# Nanobody variants against a fungal YjgF-like protein

The target was a YjgF-like protein from fungi. Its binding site consisted mostly of loops, bordered by a short stretch of helix and part of a strand.

Target sequence: MSSITYQNLPGPVGDCLKPLYATTAKVPVSPTTSLIYITGHIGLDLATGSLVSETPEAEFEAIFKCLDAALKHAGAARGLAQSYRLTSYLVNAEDEKTMQEVFQRLVPGHTPTWCTVLVNAINVKGMRAEITAEGAAFE

Starting nanobody (VHH): QLQLVESGGGLVQAGGSMRLSCAASGSIRGYIMGWHRQAPGKQRELVAAIYNGITSYDDSVKGRFTISRDNTKNTVYLQMNSLKVEDTAVYYCARRDEYNFIWDYWGQGTQVTVSS

Co-folded model of the target and the binder:
């Protein structure tokens, strides 16, 4: 019987969640389908783990690349194209347009469900956003 | 500024054991502590992390390495058993806030060399 699988991305982005958090939880819902739940991500460079904050565009691109990698690592081979829900926590309302534009550039034509909420701050100083995603992997 | 000082590295034959220590100049209570390593020509990688008794290990060291800490001495340890040549690296102690994705303090590193 399949159980929930918890994994961390290999490399610095997954490592920074250890030991407390996994990158993903993969929840089997049928023999051929699993739901993937992803820890919230801030703008980290996927390769180096460095903070990305120079522009809103670069920060969102870094976030989405981490989410894309997390989905792929958990078995959603098309990454963000297999996301069905995003939840965004933004510090500034004006960044929402940029967030949407960056997402559409990375995943053209994909229209997942999306909740965006304004918050006072992200836990890491200087960050504009933290975003989580849920997706599905099909066998 | 917090200072982290590693010690205990050196030369050891494959199959041997070694214990690394990381002495902190201030409290490490309430923080995540980690041991990282960097082999020549490779990226630095996390090998073990600990927070309030919760531990995590890289797959390559599971069953061979054990991270622990002594709060009375503000010291973190890495017990390394069944050492392999591929464990050769500079080992770094680092600290991270549990609410943060960034390791904010690093030691200078200690060389571990495993010979065949």
């Amino acid at each position: 019987m399949s159980s929930i699988t918890y994994q961390n991305l290999p490399g610095p982005v997954g490592d920074c969640l250890k030991p407390l958090y996994a990158t993903t939880a993969k929840v089997p819902v049928s023999p051929t389908t699993s739901l993937i739940y992803i820890t919230g991500h801030i703008g980290l460079d996927l390769a180096t783990g460095s903070l990305v904050s120079e522009t809103p565009e670069a920060e969102f691109e870094a976030i989405f690349k981490c989410l894309d990698a997390a989905l792929k690592h958990a078995g959603a081979a098309r990454g963000l194209a297999q996301s069905y829900r995003l939840t965004s926590y933004l510090v500034n309302a004006e960044d929402e347009k940029t967030m949407q534009e960056v997402f559409q550039r990375l995943v053209p034509g994909h229209t997942p469900t999306w909740c965006t909420v304004l918050v006072n701050a992200i836990n890491v100083k200087g960050m504009r956003a933290e975003i989580t995603a849920e997706g599905a992997a099909f066998e | 500024q917090l200072q982290l000082v590693e010690s205990g590295g050196g030369l050891v034959q494959a199959g041997g054991s070694m214990r690394l220590s990381c002495a902190a100049s201030g409290s490490i209570r309430g923080y995540i502590m980690g041991w990282h390593r960097q082999a020549p020509g490779k990226q630095r990688e996390l090998v073990a992390a600990i927070y309030n008794g919760i531990t995590s290990y890289d797959d390559s060291v599971k069953g061979r390495f054990t991270i622990s800490r002594d709060n009375t001495k503000n010291t973190v340890y890495l017990q390394m058993n069944s050492l392999k040549v591929e464990d050769t690296a500079v080992y770094y102690c680092a600290r991270r806030d549990e609410y943060n994705f960034i390791w904010d303090y690093w030691g200078q590193g200690t060389q571990v060399t495993v010979s065949s």

Numbering is sequential along each chain and follows no antibody scheme. All structures and binding effects came from computation, not measurement.

In the starting design, binder I32 in CDR1 and A49, Y51, I54 and S56 in CDR2 gathered around target P19. In CDR3, R96 hydrogen-bonded to the target backbone, while F101 and I102 lay against nonpolar side chains. Each variant was made from the best design so far, the incumbent, and compared with it. All mutations were in the binder.

## CDR3 beside target I42

The predicted binding verdict on F101L with W103Y was no real change. Binder F101 had rested against target C16, L17, I42 and L44; the smaller leucine kept I42 and reached V124. Position 103 made no lasting contact with either side chain. Elsewhere, binder D58 came near the like-charged target D15, and binder Y51 and R96 lost some packing. The starting design remained the incumbent.

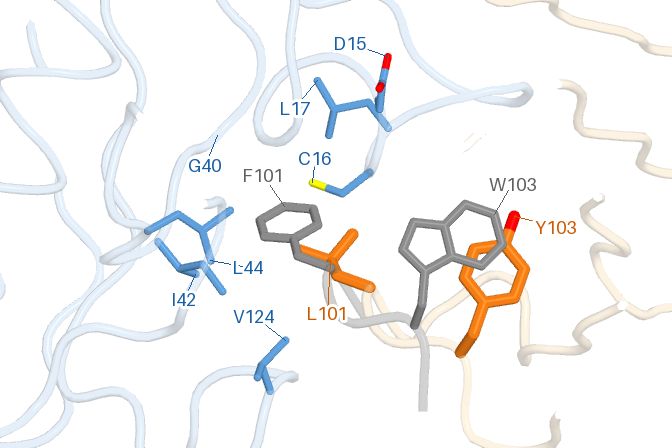
F101L and W103Y are shown near target C16, L17, I42, L44 and V124, with old side chains in gray, new ones in orange and target residues in blue. These views use one predicted model apiece and draw its polar contacts as dashes; the description keeps to bonds found in a majority of the models.

## CDR1 and CDR2 around target P19

The pair I32F and Y51W was predicted to underperform the incumbent by a wide margin. Both original residues had touched target P19, with binder Y51 also reaching target L20, but the variant could not be placed reliably. Larger rings may have crowded this loop, though neither mutation could be blamed individually.

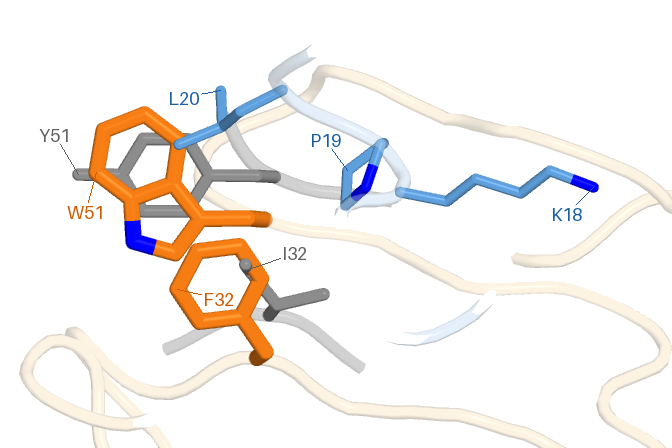
I32F and Y51W are shown with target K18, P19 and L20.

The S56W variant looked like a worse binder in the modelling. Serine had sat against target K18 and P19, whereas tryptophan left the binding arrangement uncertain. The position probably had too little room for an indole ring.

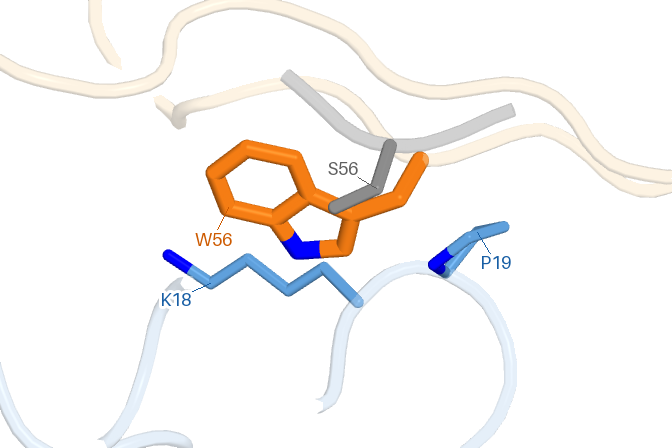
S56W is shown beside target K18 and P19.

With Y51I and S56Q, predicted binding worsened sharply. The original side chains had together covered target K18, P19 and L20, and no dependable complex emerged without them. Removing the aromatic ring, lengthening residue 56, or both could have spoiled the fit.

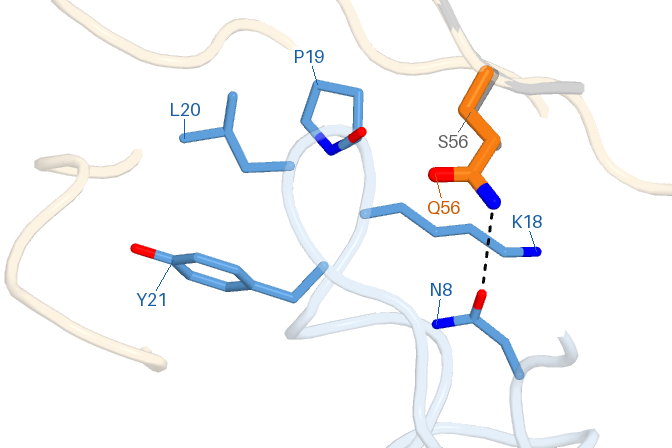
The S56Q mutation is shown with target N8, K18, P19, L20 and Y21.

## CDR3 between target C16 and E130

F101R outperformed the incumbent in the predictions and was carried forward. Arginine gave up phenylalanine's contacts with target L17 and L44, kept those with C16 and I42, and formed a salt bridge with target E130. It probably suited this spot because its hydrocarbon stem could lie along a nonpolar surface while its charged tip reached the acid.

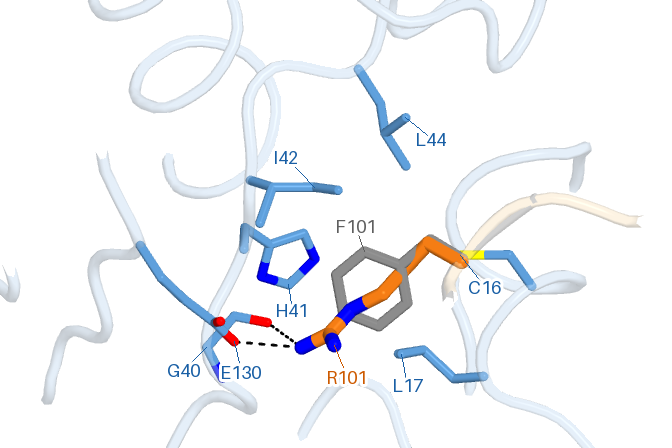
F101R is shown among target C16, L17, I42, L44 and E130.

## Binder position 49 against target P19

The A49W variant looked like a far worse binder than the new incumbent in the modelling. Alanine's methyl group had lain directly against target P19, and with tryptophan the nanobody had no well-defined placement. The likely cause was bulk where the two proteins approached closely.

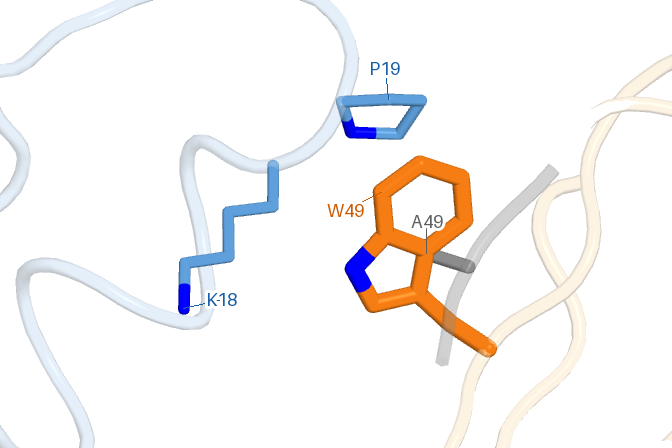
A49W is shown with target K18 and P19.

For A49D, the computed verdict was much weaker binding. Again, a complex with alanine against target P19 gave way to an uncertain one. Aspartate is far smaller than tryptophan, but burying its charge against a proline ring would be costly. Together, the two variants suggested a need for a small, nonpolar residue.

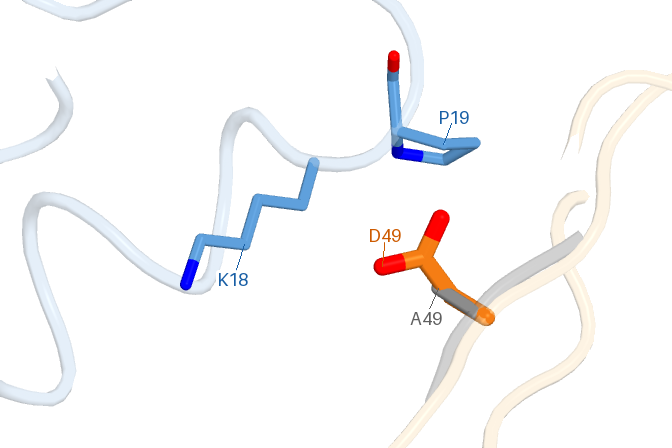
A49D, laid onto the earlier design's pose, is shown with target K18 and P19.

## CDR3 along the backbone of target C16

R96M combined with R101P fell far below the incumbent in predicted binding. Methionine still touched target C16 but could not replace arginine's hydrogen bonds to the C16 and K18 backbone. Proline contacted target C16 and V124, losing I42 and the E130 salt bridge. New packing by binder A49 and N100 did not compensate.

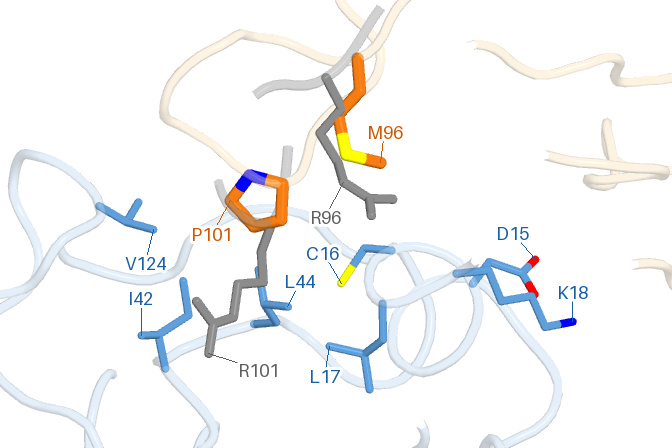
R96M and R101P are shown with target D15, C16, K18, I42 and V124.

The R96M variant, with R101 left in place, looked like a far worse binder in the predictions, so this mutation sufficed for a large loss. The backbone hydrogen bonds vanished while packing against target C16 persisted. Binder R101 also left target I42, and binder A49 gained target K18. Position 96 appeared to need a hydrogen-bond donor, which methionine's side chain lacks.

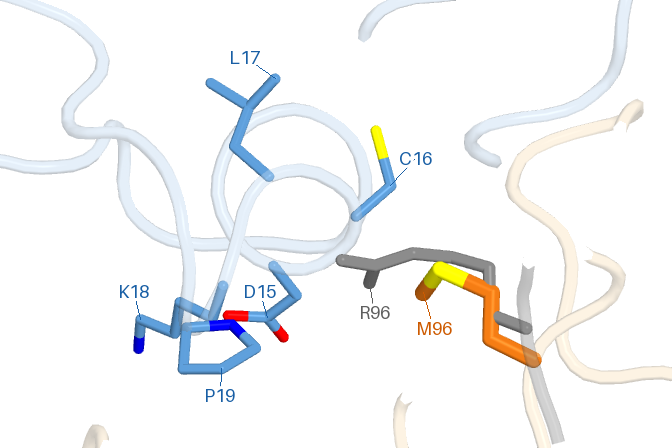
R96M is shown beside the target stretch from D15 to P19.

## The margins of CDR2 and CDR3

With G53D, predicted binding held steady. Neither glycine nor aspartate made sustained contact with the target, which probably explained why an added charge mattered so little here. The mutation was not kept.

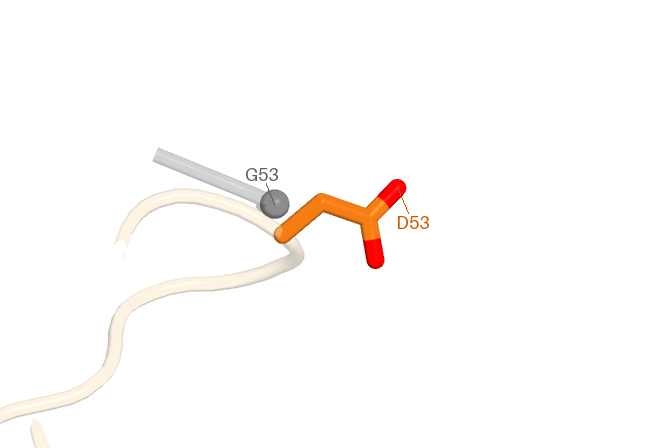
G53D is shown with no target residue close enough to be drawn.

N100I was predicted to underperform the incumbent. Both asparagine and isoleucine only grazed target V124. Elsewhere, binder I32 gained contact with target L20, and binder L46 made a backbone hydrogen bond to target D15. These contacts did not explain the decline.

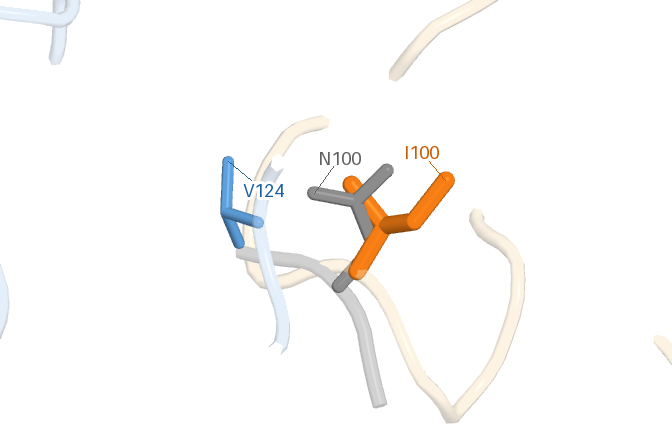
N100I is shown next to target V124.

## Along the target stretch from D15 to L20

The R96K variant looked like a better binder in the modelling and became the incumbent. Lysine kept the hydrogen bond to the backbone of target C16, while losing the bond to K18 and the packing against C16. Binder R101 shifted from target C16 and I42 to lie against N123 and hydrogen-bond with it, and binder I32 reached target L20. The shorter donor may have let the surrounding interface settle more favorably.

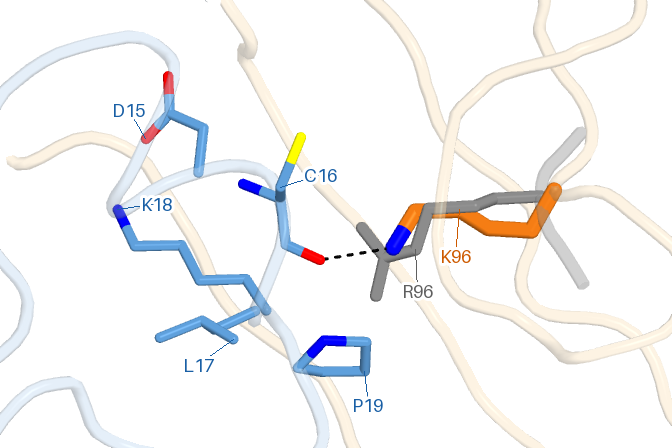
R96K is shown with target D15, C16, L17, K18 and P19.

For Y51N, the computed verdict was weaker binding. Asparagine still touched target P19 and L20, and binder L46, K96 and W103 even gained hydrogen bonds, although binder I102 lost target V124. A small polar amide plausibly covered the proline and leucine less well than tyrosine's ring had.

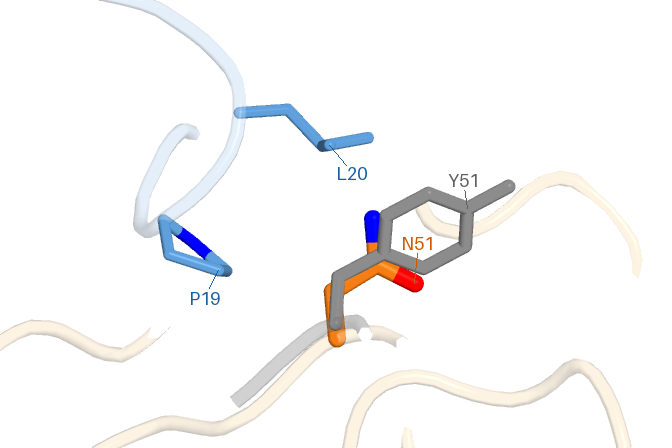
Y51N is shown against target P19 and L20.

## The target's P19 and N123 loops

T55D together with R101W underperformed the incumbent in predicted binding. Position 55 only brushed target P19 before and after. Tryptophan lay against target C16, L17, I42 and V124, but forfeited arginine's hydrogen bond to N123 and salt bridge to E130. Losing those polar contacts was a plausible cause, though the aspartate's effect was not separated out.

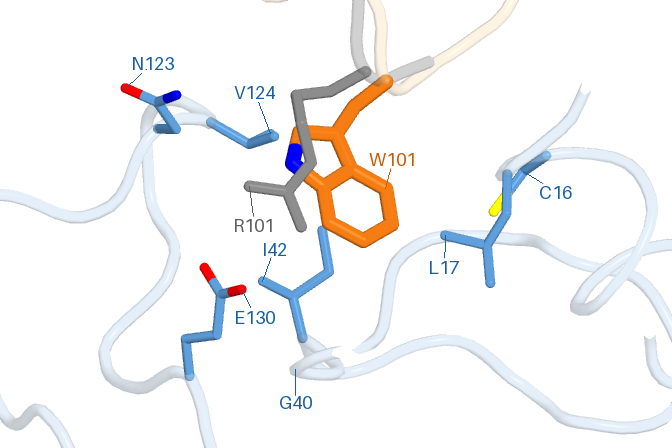
The R101W mutation is shown with target C16, L17, I42, N123, V124 and E130.

The I32V variant looked neither better nor worse in the predictions and was set aside. Valine, one carbon smaller, preserved the contacts with target P19 and L20, and binder K96 added a hydrogen bond to the backbone of target K18. Either branched side chain seemed adequate.

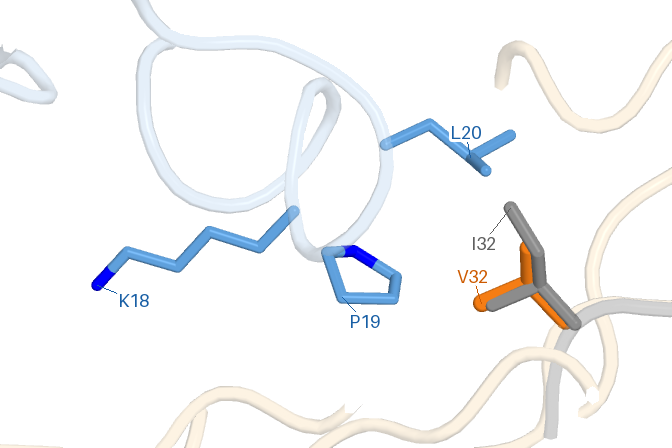
I32V is shown beside target K18, P19 and L20.

With Y99F, computed binding was essentially unchanged, and tyrosine stayed. Both rings rested against target N123, suggesting that the hydroxyl group contributed little to that contact.

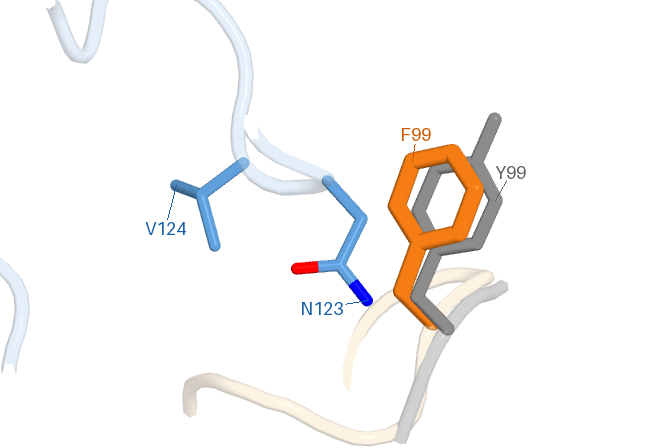
Y99F is shown with target N123 and V124.

S56A roughly matched the incumbent in predicted binding and was not adopted. Alanine touched target K18 and P19 as serine had, although binder I102 lost contact with target V124. Set beside the tryptophan result, this suggested that small size mattered more at position 56 than a hydroxyl did.

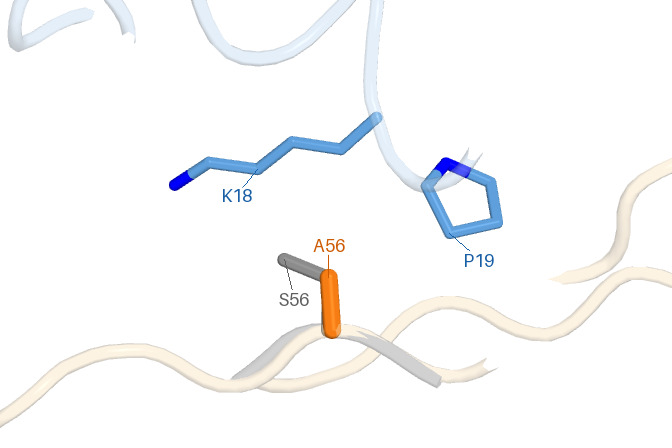
S56A is shown next to target K18 and P19.

## The CDR2 edge and CDR3 near target L51

The variant with T55I and I102M looked like a better binder in the modelling, and both mutations were kept. Methionine retained isoleucine's contacts with target L51 and V124 and extended to C16 and L44. Position 55 still only skimmed target P19, while neighboring binder I54 gained target L20. A longer, flexible side chain filling the nonpolar patch was a reasonable explanation, but neither mutation was tested alone.

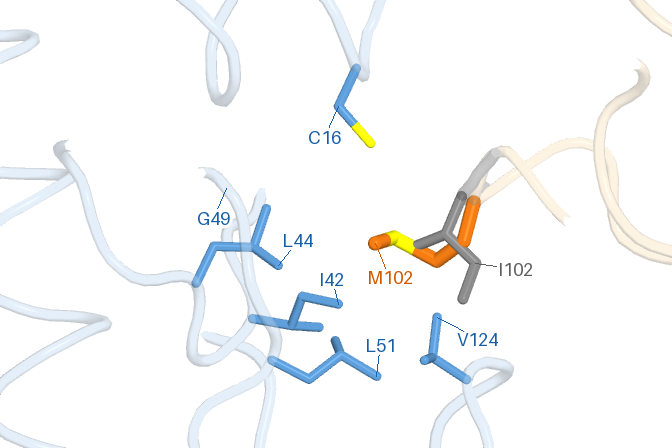
The I102M mutation is shown among target C16, I42, L44, G49, L51 and V124.

## The interface as a whole

The best design carried T55I, R96K, F101R and I102M. It was predicted to bind far better than the starting nanobody, and its interface was modelled with confidence.

Final sequence: QLQLVESGGGLVQAGGSMRLSCAASGSIRGYIMGWHRQAPGKQRELVAAIYNGIISYDDSVKGRFTISRDNTKNTVYLQMNSLKVEDTAVYYCARKDEYNRMWDYWGQGTQVTVSS

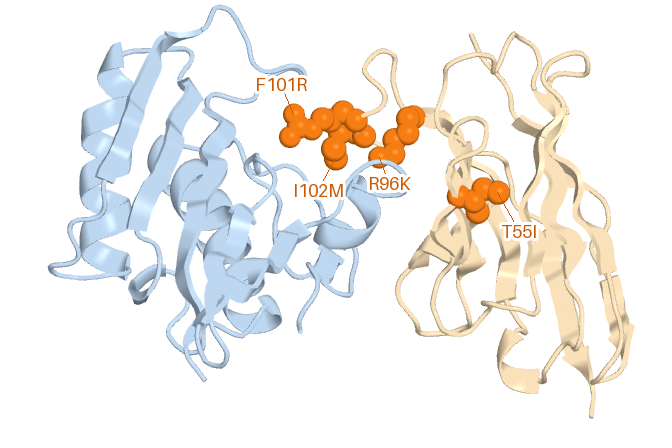
The whole final complex is shown with the target in pale blue, the binder in pale orange and the side chains that differ from the start as orange spheres.

Around target K18, P19 and L20, the predictions favored a close fit with little added bulk. That meant alanine at binder position 49, serine or alanine at 56, isoleucine or valine at 32, and tyrosine at 51. Binder I54 also lay on this loop, while framework L46 touched target D15 and K18 and framework Q43 hydrogen-bonded to the backbone of target A47. Those positions were never varied.

In CDR3, the predictions favored a hydrogen-bond donor at 96 for the backbone of target C16, with lysine ahead of arginine. They preferred arginine at 101, within reach of target E130 and N123, and accepted either tyrosine or phenylalanine at 99. Methionine at 102, against target C16, L44, L51 and V124, was favored in company with isoleucine at 55.

The clearest things to avoid in the binder, by these predictions, were bulk or negative charge at 49, a large ring at 56, a small polar residue at 51 and loss of the donor at 96. Isoleucine at 100 was also disfavored, for no evident reason, as were the paired mutations that enlarged 32 and 51 or removed the arginine at 101.